A small helical binder on the tail of a sulfur carrier protein

How does a small protein hold on to a surface that is greasy in the middle, polar at its edges and partly made of a chain end? That is the problem posed by the molybdopterin synthase sulfur carrier subunit from Actinomycetaceae. Its binding site combines nonpolar side chains on strands with a loop near the end of the chain that is rich in proline and glycine. Nonpolar binder side chains can cover the greasy part, but the exposed backbone of the loops also offers hydrogen bonds, and those call for polar partners. A binder has to serve both needs at once.

The target chain reads: MTRAHVTYFAGAAEAAGTRTETVDVPQSIDAAELRACLAVGKSVHFADLVGVCALIIDGQTISEAERCQLGDNVQIEVLPPFAGG

The binder is a 68-residue minibinder made of helices, and it starts as: SNENFRKYVRLLRMLFEQLLSEEERAQYKEEYAILKSLNADDKPTPSHEKILEIVFENFMDFLKEKNQ

Predicted structure:
């Protein structure tokens, strides 16, 4: 497990109920597992929304099939879906 | 680079505020909220640069469709 520092933007923050939080996550993780970790203890609305949010890990978006190796105190950003897309 | 980050944040905020109608600003409120949180005067992180890139690409796609 590693400690992730998560920042939520715009509508993702509104749905999460916070702008920032710290979450313990597995060091080896894919996008689906990360979305599940973020959804623990949050609303049904957020759990649905996070499925379509963009996830940025240390400055890079992740693909849904990609497995990531996370460092200590990893920085994660969560962006809401955009209207145009 | 830091200089490009600041220029693009300022450019996108100006375009959002001066080019979009009130309805378009409401439609793209998520992008605007992100731009406001990226504060042009702060040192950008790699995450901030990636976020700006994503927002910029979305706005450019919108502008292309608006001109059609």
């Amino acid at each position: 497990m590693t400690r992730a520092h998560v920042t939520y933007f715009a509508g993702a923050a509104e749905a999460a109920g916070t702008r920032t939080e710290t979450v313990d996550v597995p060091q080896s993780i894919d996008a689906a597992e990360l979305r599940a970790c973020l959804a623990v203890g949050k609303s049904v609305h957020f759990a649905d929304l996070v499925g379509v949010c963009a996830l940025i890990i240390d400055g890079q978006t992740i693909s849904e099939a990609e497995r990531c190796q996370l460092g200590d105190n990893v920085q994660i950003e969560v962006l809401p879906p955009f209207a145009g897309g | 680079s830091n200089e490009n980050f600041r220029k693009y944040v300022r450019l996108l905020r100006m375009l959002f505020e001066q080019l979009l109608s009130e309805e378009e600003r409401a439609q793209y409120k998520e992008e605007y909220a992100i731009l406001k949180s990226l504060n042009a005067d702060d040192k950008p992180t790699p995450s901030h640069e990636k976020i700006l890139e994503i927002v910029f690409e979305n706005f450019m796609d919108f502008l292309k469709e608006k001109n059609q």

Both the structures and the outcomes below are computed, not measured, with each effect judged from the modelled interface. Whether any of these designs binds in reality is unknown.

In the starting model, helices 2 and 3 of the binder do the work. Binder Ile34 and Ile51 cover the nonpolar centre around target Phe9, Ile56, Leu79 and Phe82. Binder Glu30 and Ser47 add hydrogen bonds to the target, at Gly11 and at Gly59 and Glu77. Each mutant below is compared with the working design, meaning the best one so far.

How does the Glu31Trp mutant stack up against the working design on predicted binding? Far behind it. Glu31 sits on helix 2 of the binder, where it rests against target Phe82. With tryptophan there, the model no longer settles on a reliable placement at the site, so no new contacts can be read. A likely reason is that this position suits a charged side chain better than a large, mostly nonpolar one. The working design stays as it was.

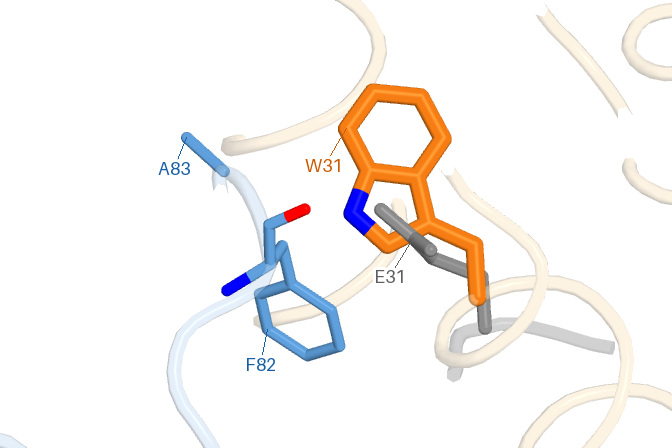
Binder mutation Glu31Trp, old side chain in gray and new one in orange, with target Phe82 and Ala83 in blue. Dashes in these pictures mark polar contacts in a single prediction; the text goes by what most predictions agree on, which may be fewer bonds.

What happens to predicted affinity for the target when Tyr28Trp is introduced into the binder? Affinity falls. Tyr28, also on helix 2, lies against target Gly84, near the end of the target chain. The mutant's modelled pose is too uncertain to show what tryptophan would touch instead. Both residues are aromatic, so aromaticity alone is evidently not enough; the greater bulk of tryptophan may be the trouble. Tyr28 is kept.

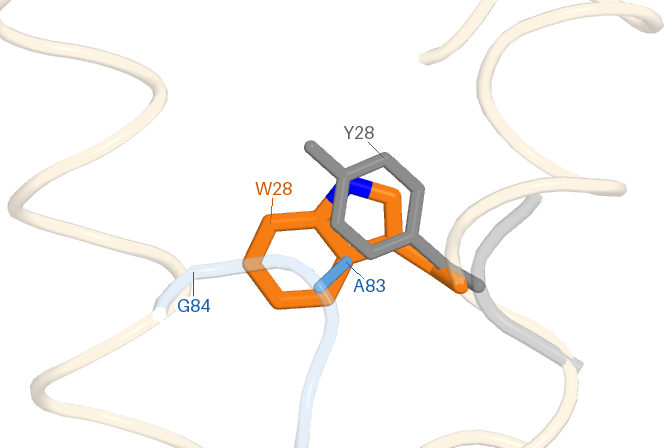
Binder mutation Tyr28Trp beside target Ala83 and Gly84.

Suppose someone states that Glu30Asp + Ile34Met + Ile51Val would impair recognition of the target. True? True, and the predicted impairment is large. In the working design, Glu30 hydrogen-bonds to the backbone of target Gly11 and lies against Pro80 and Phe82. Ile34 touches Phe9, Pro80 and Phe82, while Ile51 on helix 3 covers Phe9, Ile56, Glu77 and Leu79. All three mutations alter side-chain size or shape at busy contact points, which may loosen the fit, but the mutant has no dependable pose and the three cannot be told apart. None is carried forward.

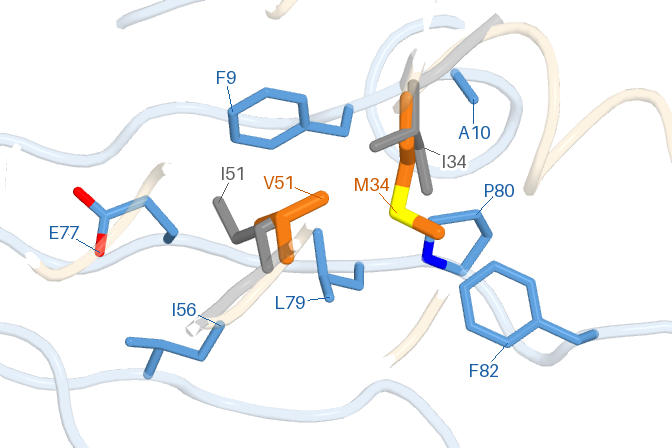
Binder mutations Ile51Val and Ile34Met, with the mutant laid onto the earlier design's pose, near target Phe9, Ile56, Leu79 and Phe82.

Would the binder bind better or worse after Glu31Val + Pro46Ala + Ser47Ile? Worse, by a wide margin, according to the prediction. Glu31 is the residue resting on target Phe82. Pro46, on helix 3, only grazes Gly59, while its neighbour Ser47 hydrogen-bonds to the backbone of Gly59 and to Glu77. Valine and isoleucine cannot offer side-chain hydrogen bonds, so lost polarity is a plausible cause. Still, the mutant's placement is unreliable and the blame cannot be divided among the three. The working design is unchanged.

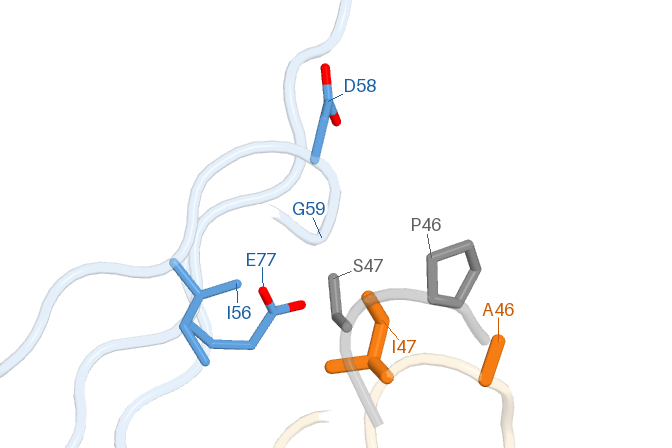
Binder mutations Ser47Ile and Pro46Ala near target Ile56, Asp58, Gly59 and Glu77.

Please excuse the basic question, but what does Ser37Glu do to predicted affinity for the target? It raises it. Ser37 on helix 2 touches target Phe9 and nothing more. Glutamate keeps that contact and adds a hydrogen bond to the backbone of Ala10. The longer, charged side chain probably helps by reaching a polar partner that serine does not reach. This mutant becomes the working design, so position 37 is now Glu37.

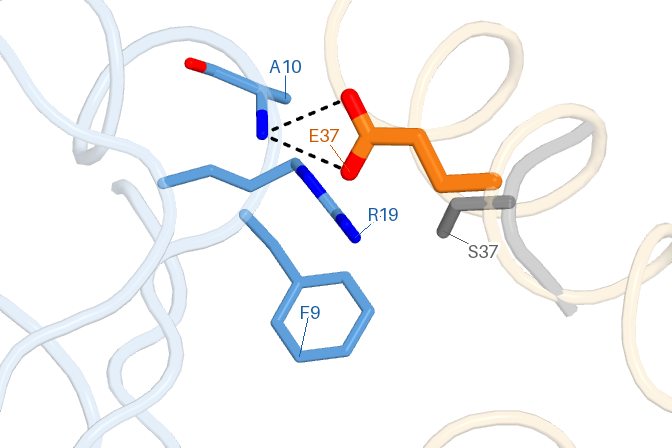
Binder mutation Ser37Glu with target Phe9, Ala10 and Arg19.

How does the Ile34Thr mutant compare with the working design on predicted binding? The two are roughly level. Ile34 touches target Phe9, Pro80 and Phe82; threonine keeps Phe9 and Phe82 but gives up Pro80. Elsewhere in the model, binder Glu31 gains a hydrogen bond to the backbone of Ala83, and Val55 comes to rest on Phe82. Those gains may offset the smaller, more polar side chain. With no clear advantage, the mutation is not adopted, and Ile34 remains.

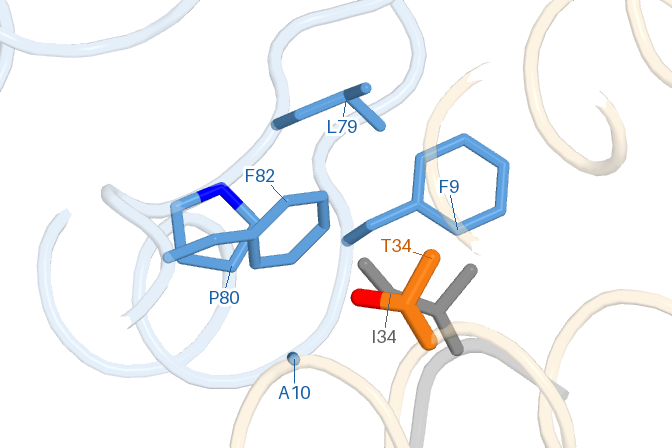
Binder mutation Ile34Thr near target Phe9, Pro80 and Phe82.

What happens to predicted affinity when Glu31Leu + Ile34Met is introduced? Affinity falls sharply. Glu31 lies against target Phe82, and Ile34 reaches Phe9, Pro80 and Phe82, so both mutations fall on the same patch. Leucine removes a charge, while methionine swaps a compact branched side chain for a longer, flexible one. Either change could hurt, and without a trustworthy pose the pair cannot be separated. Both original residues stay.

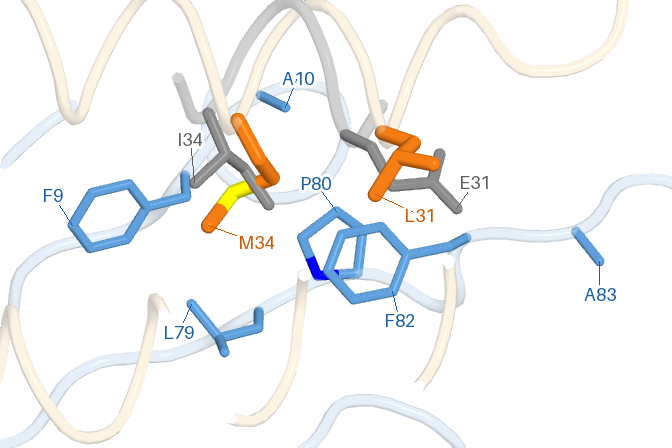
Binder mutations Ile34Met and Glu31Leu near target Phe9, Pro80, Phe82 and Ala83.

Consider the claim that Glu30Phe would impair recognition of the target. True? True; the predicted loss is large. Glu30 combines a hydrogen bond to the backbone of target Gly11 with contacts to Pro80 and Phe82. Phenylalanine could in principle enjoy the nonpolar neighbours, but its side chain cannot make the hydrogen bond. That loss is a reasonable explanation, though the mutant's own contacts are too uncertain to confirm it. Glu30 stays in the working design.

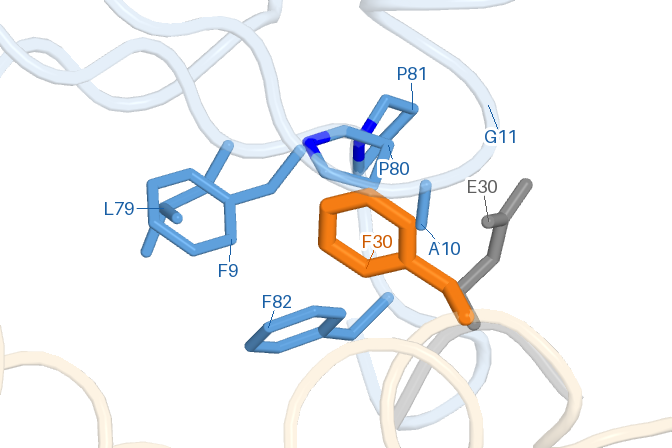
Binder mutation Glu30Phe, with the mutant laid onto the earlier design's pose, near target Gly11, Pro80 and Phe82.

Would the binder bind better or worse after Tyr8Arg + Ala33Asp + Ser47Ala? Better, the prediction says. Tyr8 on helix 1 has no steady target contact, and neither does the arginine. On helix 2, Asp33 keeps Ala33's contact with target Ala10, although it brings a negative charge close to target Glu14. On helix 3, Ala47 still touches Glu77 but loses Ser47's hydrogen bonds to Glu77 and the Gly59 backbone. Val55 gains Phe82, while Glu30 lets go of Phe82 and Lys50 of Gly59. These contacts do not clearly explain the gain, and no single mutation can claim it. All three are carried forward.

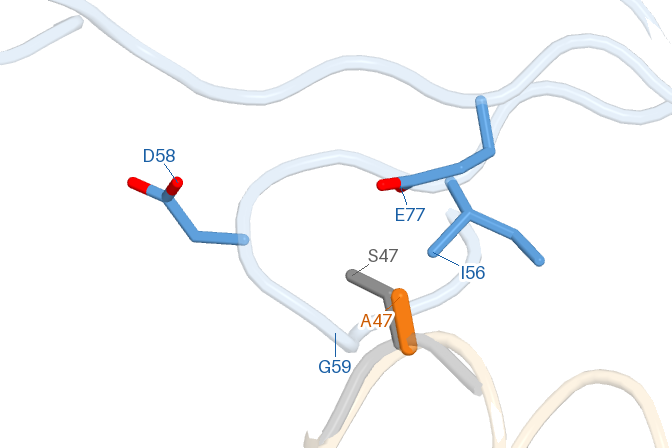
Binder mutation Ser47Ala near target Ile56, Asp58, Gly59 and Glu77.

Please excuse another basic question: what does Ile34Tyr do to predicted affinity for the target? It reduces it greatly. Ile34 is still in contact with target Phe9, Pro80 and Phe82 in the working design. Tyrosine is much larger and carries a polar hydroxyl, and the model finds no reliable placement for the mutant. Crowding at this central spot is a plausible cause, especially since the smaller threonine was tolerated. Ile34 is kept.

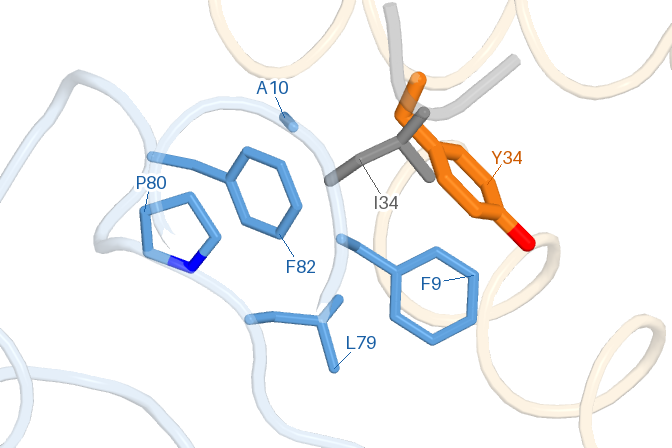
Binder mutation Ile34Tyr near target Phe9, Pro80 and Phe82.

How does the Glu30Asn + Asn39Leu mutant stack up on predicted binding? Ahead of the working design. At position 30 on helix 2, asparagine keeps the hydrogen bond to the backbone of target Gly11 and adds one to the backbone of Pro81. It also keeps Pro80 and gains Ala10. Position 39, further along the same helix, has no steady target contact before or after. Glu31 now hydrogen-bonds to the backbone of Ala83. A neutral, polar side chain seems to suit this stretch of exposed backbone, but the share due to Asn39Leu is unknown. Both mutations enter the working design.

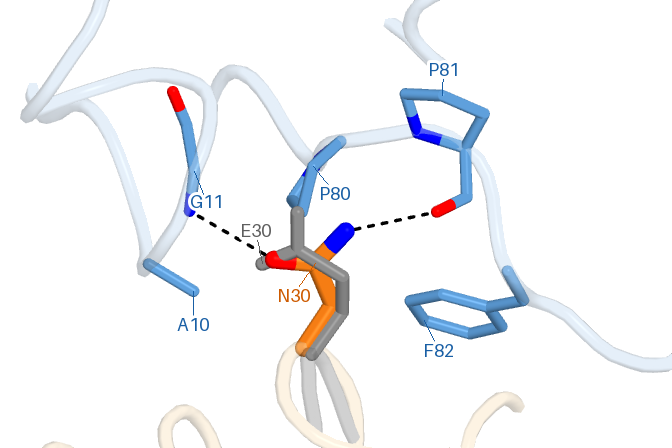
Binder mutation Glu30Asn near target Ala10, Gly11, Pro80 and Pro81.

What happens to predicted affinity when Ile54Met is introduced into the binder? Affinity rises. Ile54 on helix 3 touches target Phe82. Methionine leaves that residue and instead lies against Thr61 and Leu79. Its longer, flexible nonpolar side chain may be better able to reach those neighbours, and Phe82 still has other binder residues around it. The mutation is adopted, making this residue Met54.

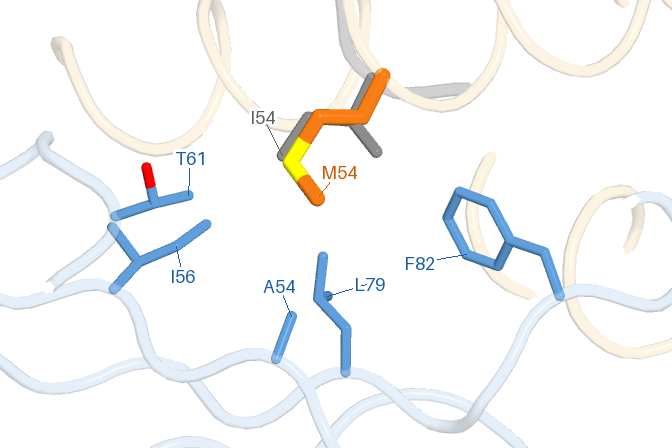
Binder mutation Ile54Met near target Thr61, Leu79 and Phe82.

It might be said that Lys43Glu would impair recognition of the target. True? Not true; predicted recognition stays about the same. Lys43 lies in a loop of the binder with no steady contact to the target, and Glu43 makes none either. Reversing a charge is a drastic change chemically, but here it happens away from the interface, which probably accounts for the small effect. The working design keeps Lys43.

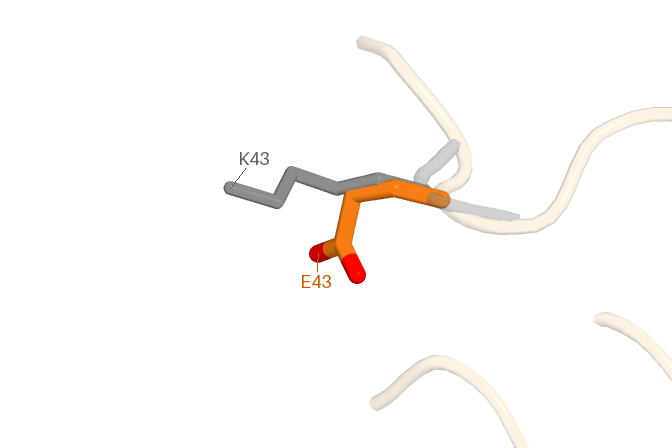
Binder mutation Lys43Glu, with no target residue close enough to be drawn.

Would the binder bind better or worse after Ile34Lys + Glu37Ala? Much worse, by the prediction. Ile34 covers target Phe9, Pro80 and Phe82. Glu37 touches Phe9, hydrogen-bonds to the backbone of Ala10 and, in the current model, also forms a salt bridge with Arg19. The pair puts a positive charge into a nonpolar patch and removes a negative one that has a partner. Both changes look unfavourable, but the mutant has no reliable pose to show which matters more. Neither is kept.

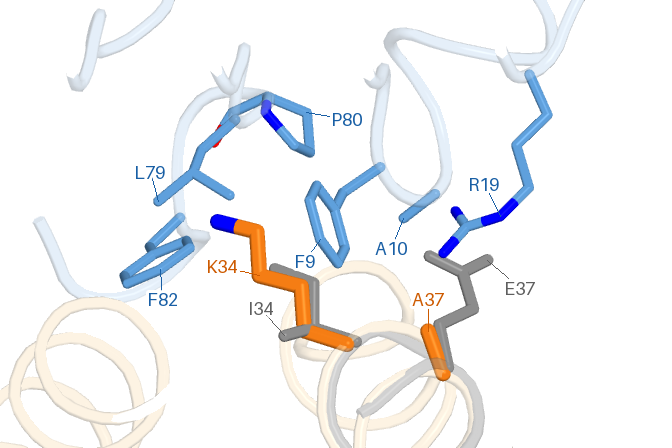
Binder mutations Ile34Lys and Glu37Ala, with the mutant laid onto the earlier design's pose, near target Phe9, Ala10, Arg19 and Phe82.

Forgive the simple question, but what does Tyr28Ser + Asn30Phe do to predicted affinity? It reduces it severely. Tyr28 now rests on target Ala83, and Asn30 hydrogen-bonds to the backbone of Gly11 and Pro81 while touching Ala10 and Pro80. Serine gives up the aromatic ring, and phenylalanine gives up the side-chain hydrogen bonds. The second loss fits the earlier failure of phenylalanine at position 30, yet the effect of serine is not isolated. The working design is unchanged.

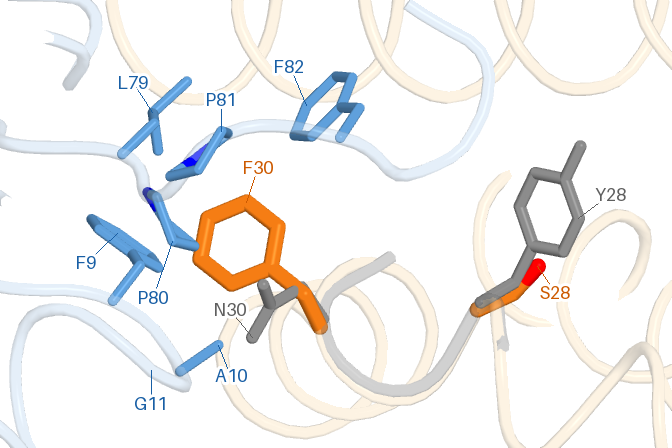
Binder mutations Asn30Phe and Tyr28Ser, with the mutant laid onto the earlier design's pose, near target Gly11, Pro80, Pro81 and Phe82.

How does the Asp61Asn mutant compare with the working design on predicted binding? It is about level. Asp61 is on helix 3 but has no steady contact with the target, and the same holds for asparagine. The mutation removes a negative charge while barely altering size, and with no target partner nearby, little change is unsurprising. Asp61 remains in place.

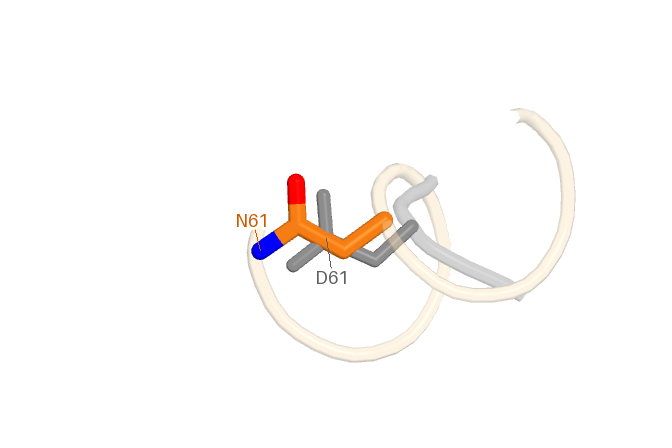
Binder mutation Asp61Asn, with no target residue close enough to be drawn.

What happens to predicted affinity when Asn30Glu + Glu37Arg is introduced? Affinity falls steeply. The first mutation restores the original glutamate at position 30, where asparagine now hydrogen-bonds to the backbone of target Gly11 and Pro81. The second replaces the negative Glu37, partner of Arg19, with a positive side chain. Like charges facing each other at Arg19 are a likely problem, though the uncertain pose leaves the two contributions tangled. Asn30 and Glu37 both stay.

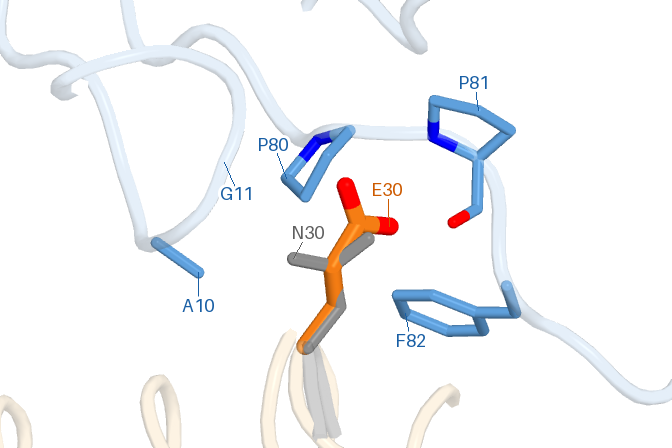
Binder mutation Asn30Glu, with the mutant laid onto the earlier design's pose, near target Ala10, Gly11, Pro80 and Pro81.

Does Arg25Leu impair recognition of the target, as one might claim? Not according to the prediction; recognition improves. Arg25 is on helix 2 but has no steady target contact, and Leu25 has none either. The listed contacts therefore do not explain the gain. An effect on the binder itself is possible, but nothing here demonstrates it. The mutation is carried forward.

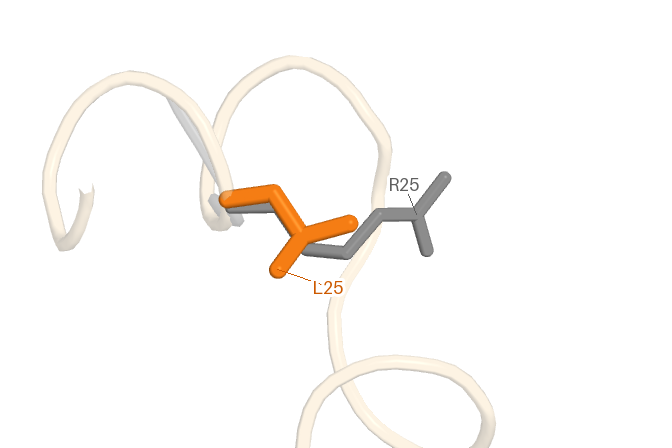
Binder mutation Arg25Leu, with no target residue close enough to be drawn.

That last mutant is the overall best, and its predicted binding is far better than that of the starting design. It carries Tyr8Arg, Arg25Leu, Glu30Asn, Ala33Asp, Ser37Glu, Asn39Leu, Ser47Ala and Ile54Met, and its modelled interface is a confident one.

The final binder reads: SNENFRKRVRLLRMLFEQLLSEEELAQYKNEYDILKELLADDKPTPAHEKILEMVFENFMDFLKEKNQ

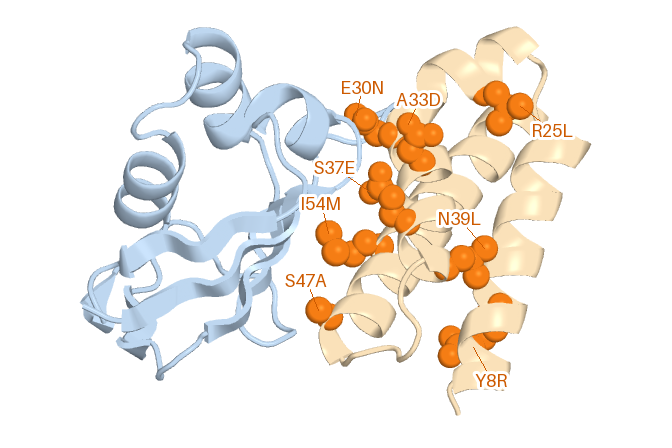
The whole final complex, with the target in pale blue, the binder in pale orange, and the side chains that differ from the start as orange spheres.

What, then, does this target want from a binder? For the nonpolar centre, the predictions favor compact or flexible greasy side chains. Binder Ile34 meets target Phe9, Pro80 and Phe82. Threonine there is tolerated, but tyrosine is strongly disfavored; methionine and lysine appear only in failing combinations. Ile51 covers Phe9, Ile56, Glu77 and Leu79, and its replacement by valine was never tested alone. At position 54, methionine is favored over isoleucine, in contact with Thr61 and Leu79.

Around that centre, the predictions favor polar side chains that meet the target's backbone. Position 30 does well with asparagine, bonded to Gly11 and Pro81, although its gain arrived together with Asn39Leu. Phenylalanine there is best avoided. Position 37 favors glutamate, which bonds to the Ala10 backbone; its salt bridge with Arg19 comes and goes between models. Alanine and arginine at 37 failed only alongside other mutations, so their own cost is uncertain. Glu31 is worth keeping beside Phe82 and Ala83: tryptophan fails there alone, and valine and leucine fail in company.

Near the chain end, Tyr28 is preferred to tryptophan. At position 47, alanine belongs to a successful trio and isoleucine to a failed one, so small looks safer than bulky, without proof. Asp33 is accepted in that same successful trio despite nearby Glu14. Away from the interface, changes may do nothing, as at 43 and 61, or help for reasons the contacts do not reveal, as at 25. The predictions favor settling the contact residues first, and testing mutations singly wherever the cause matters.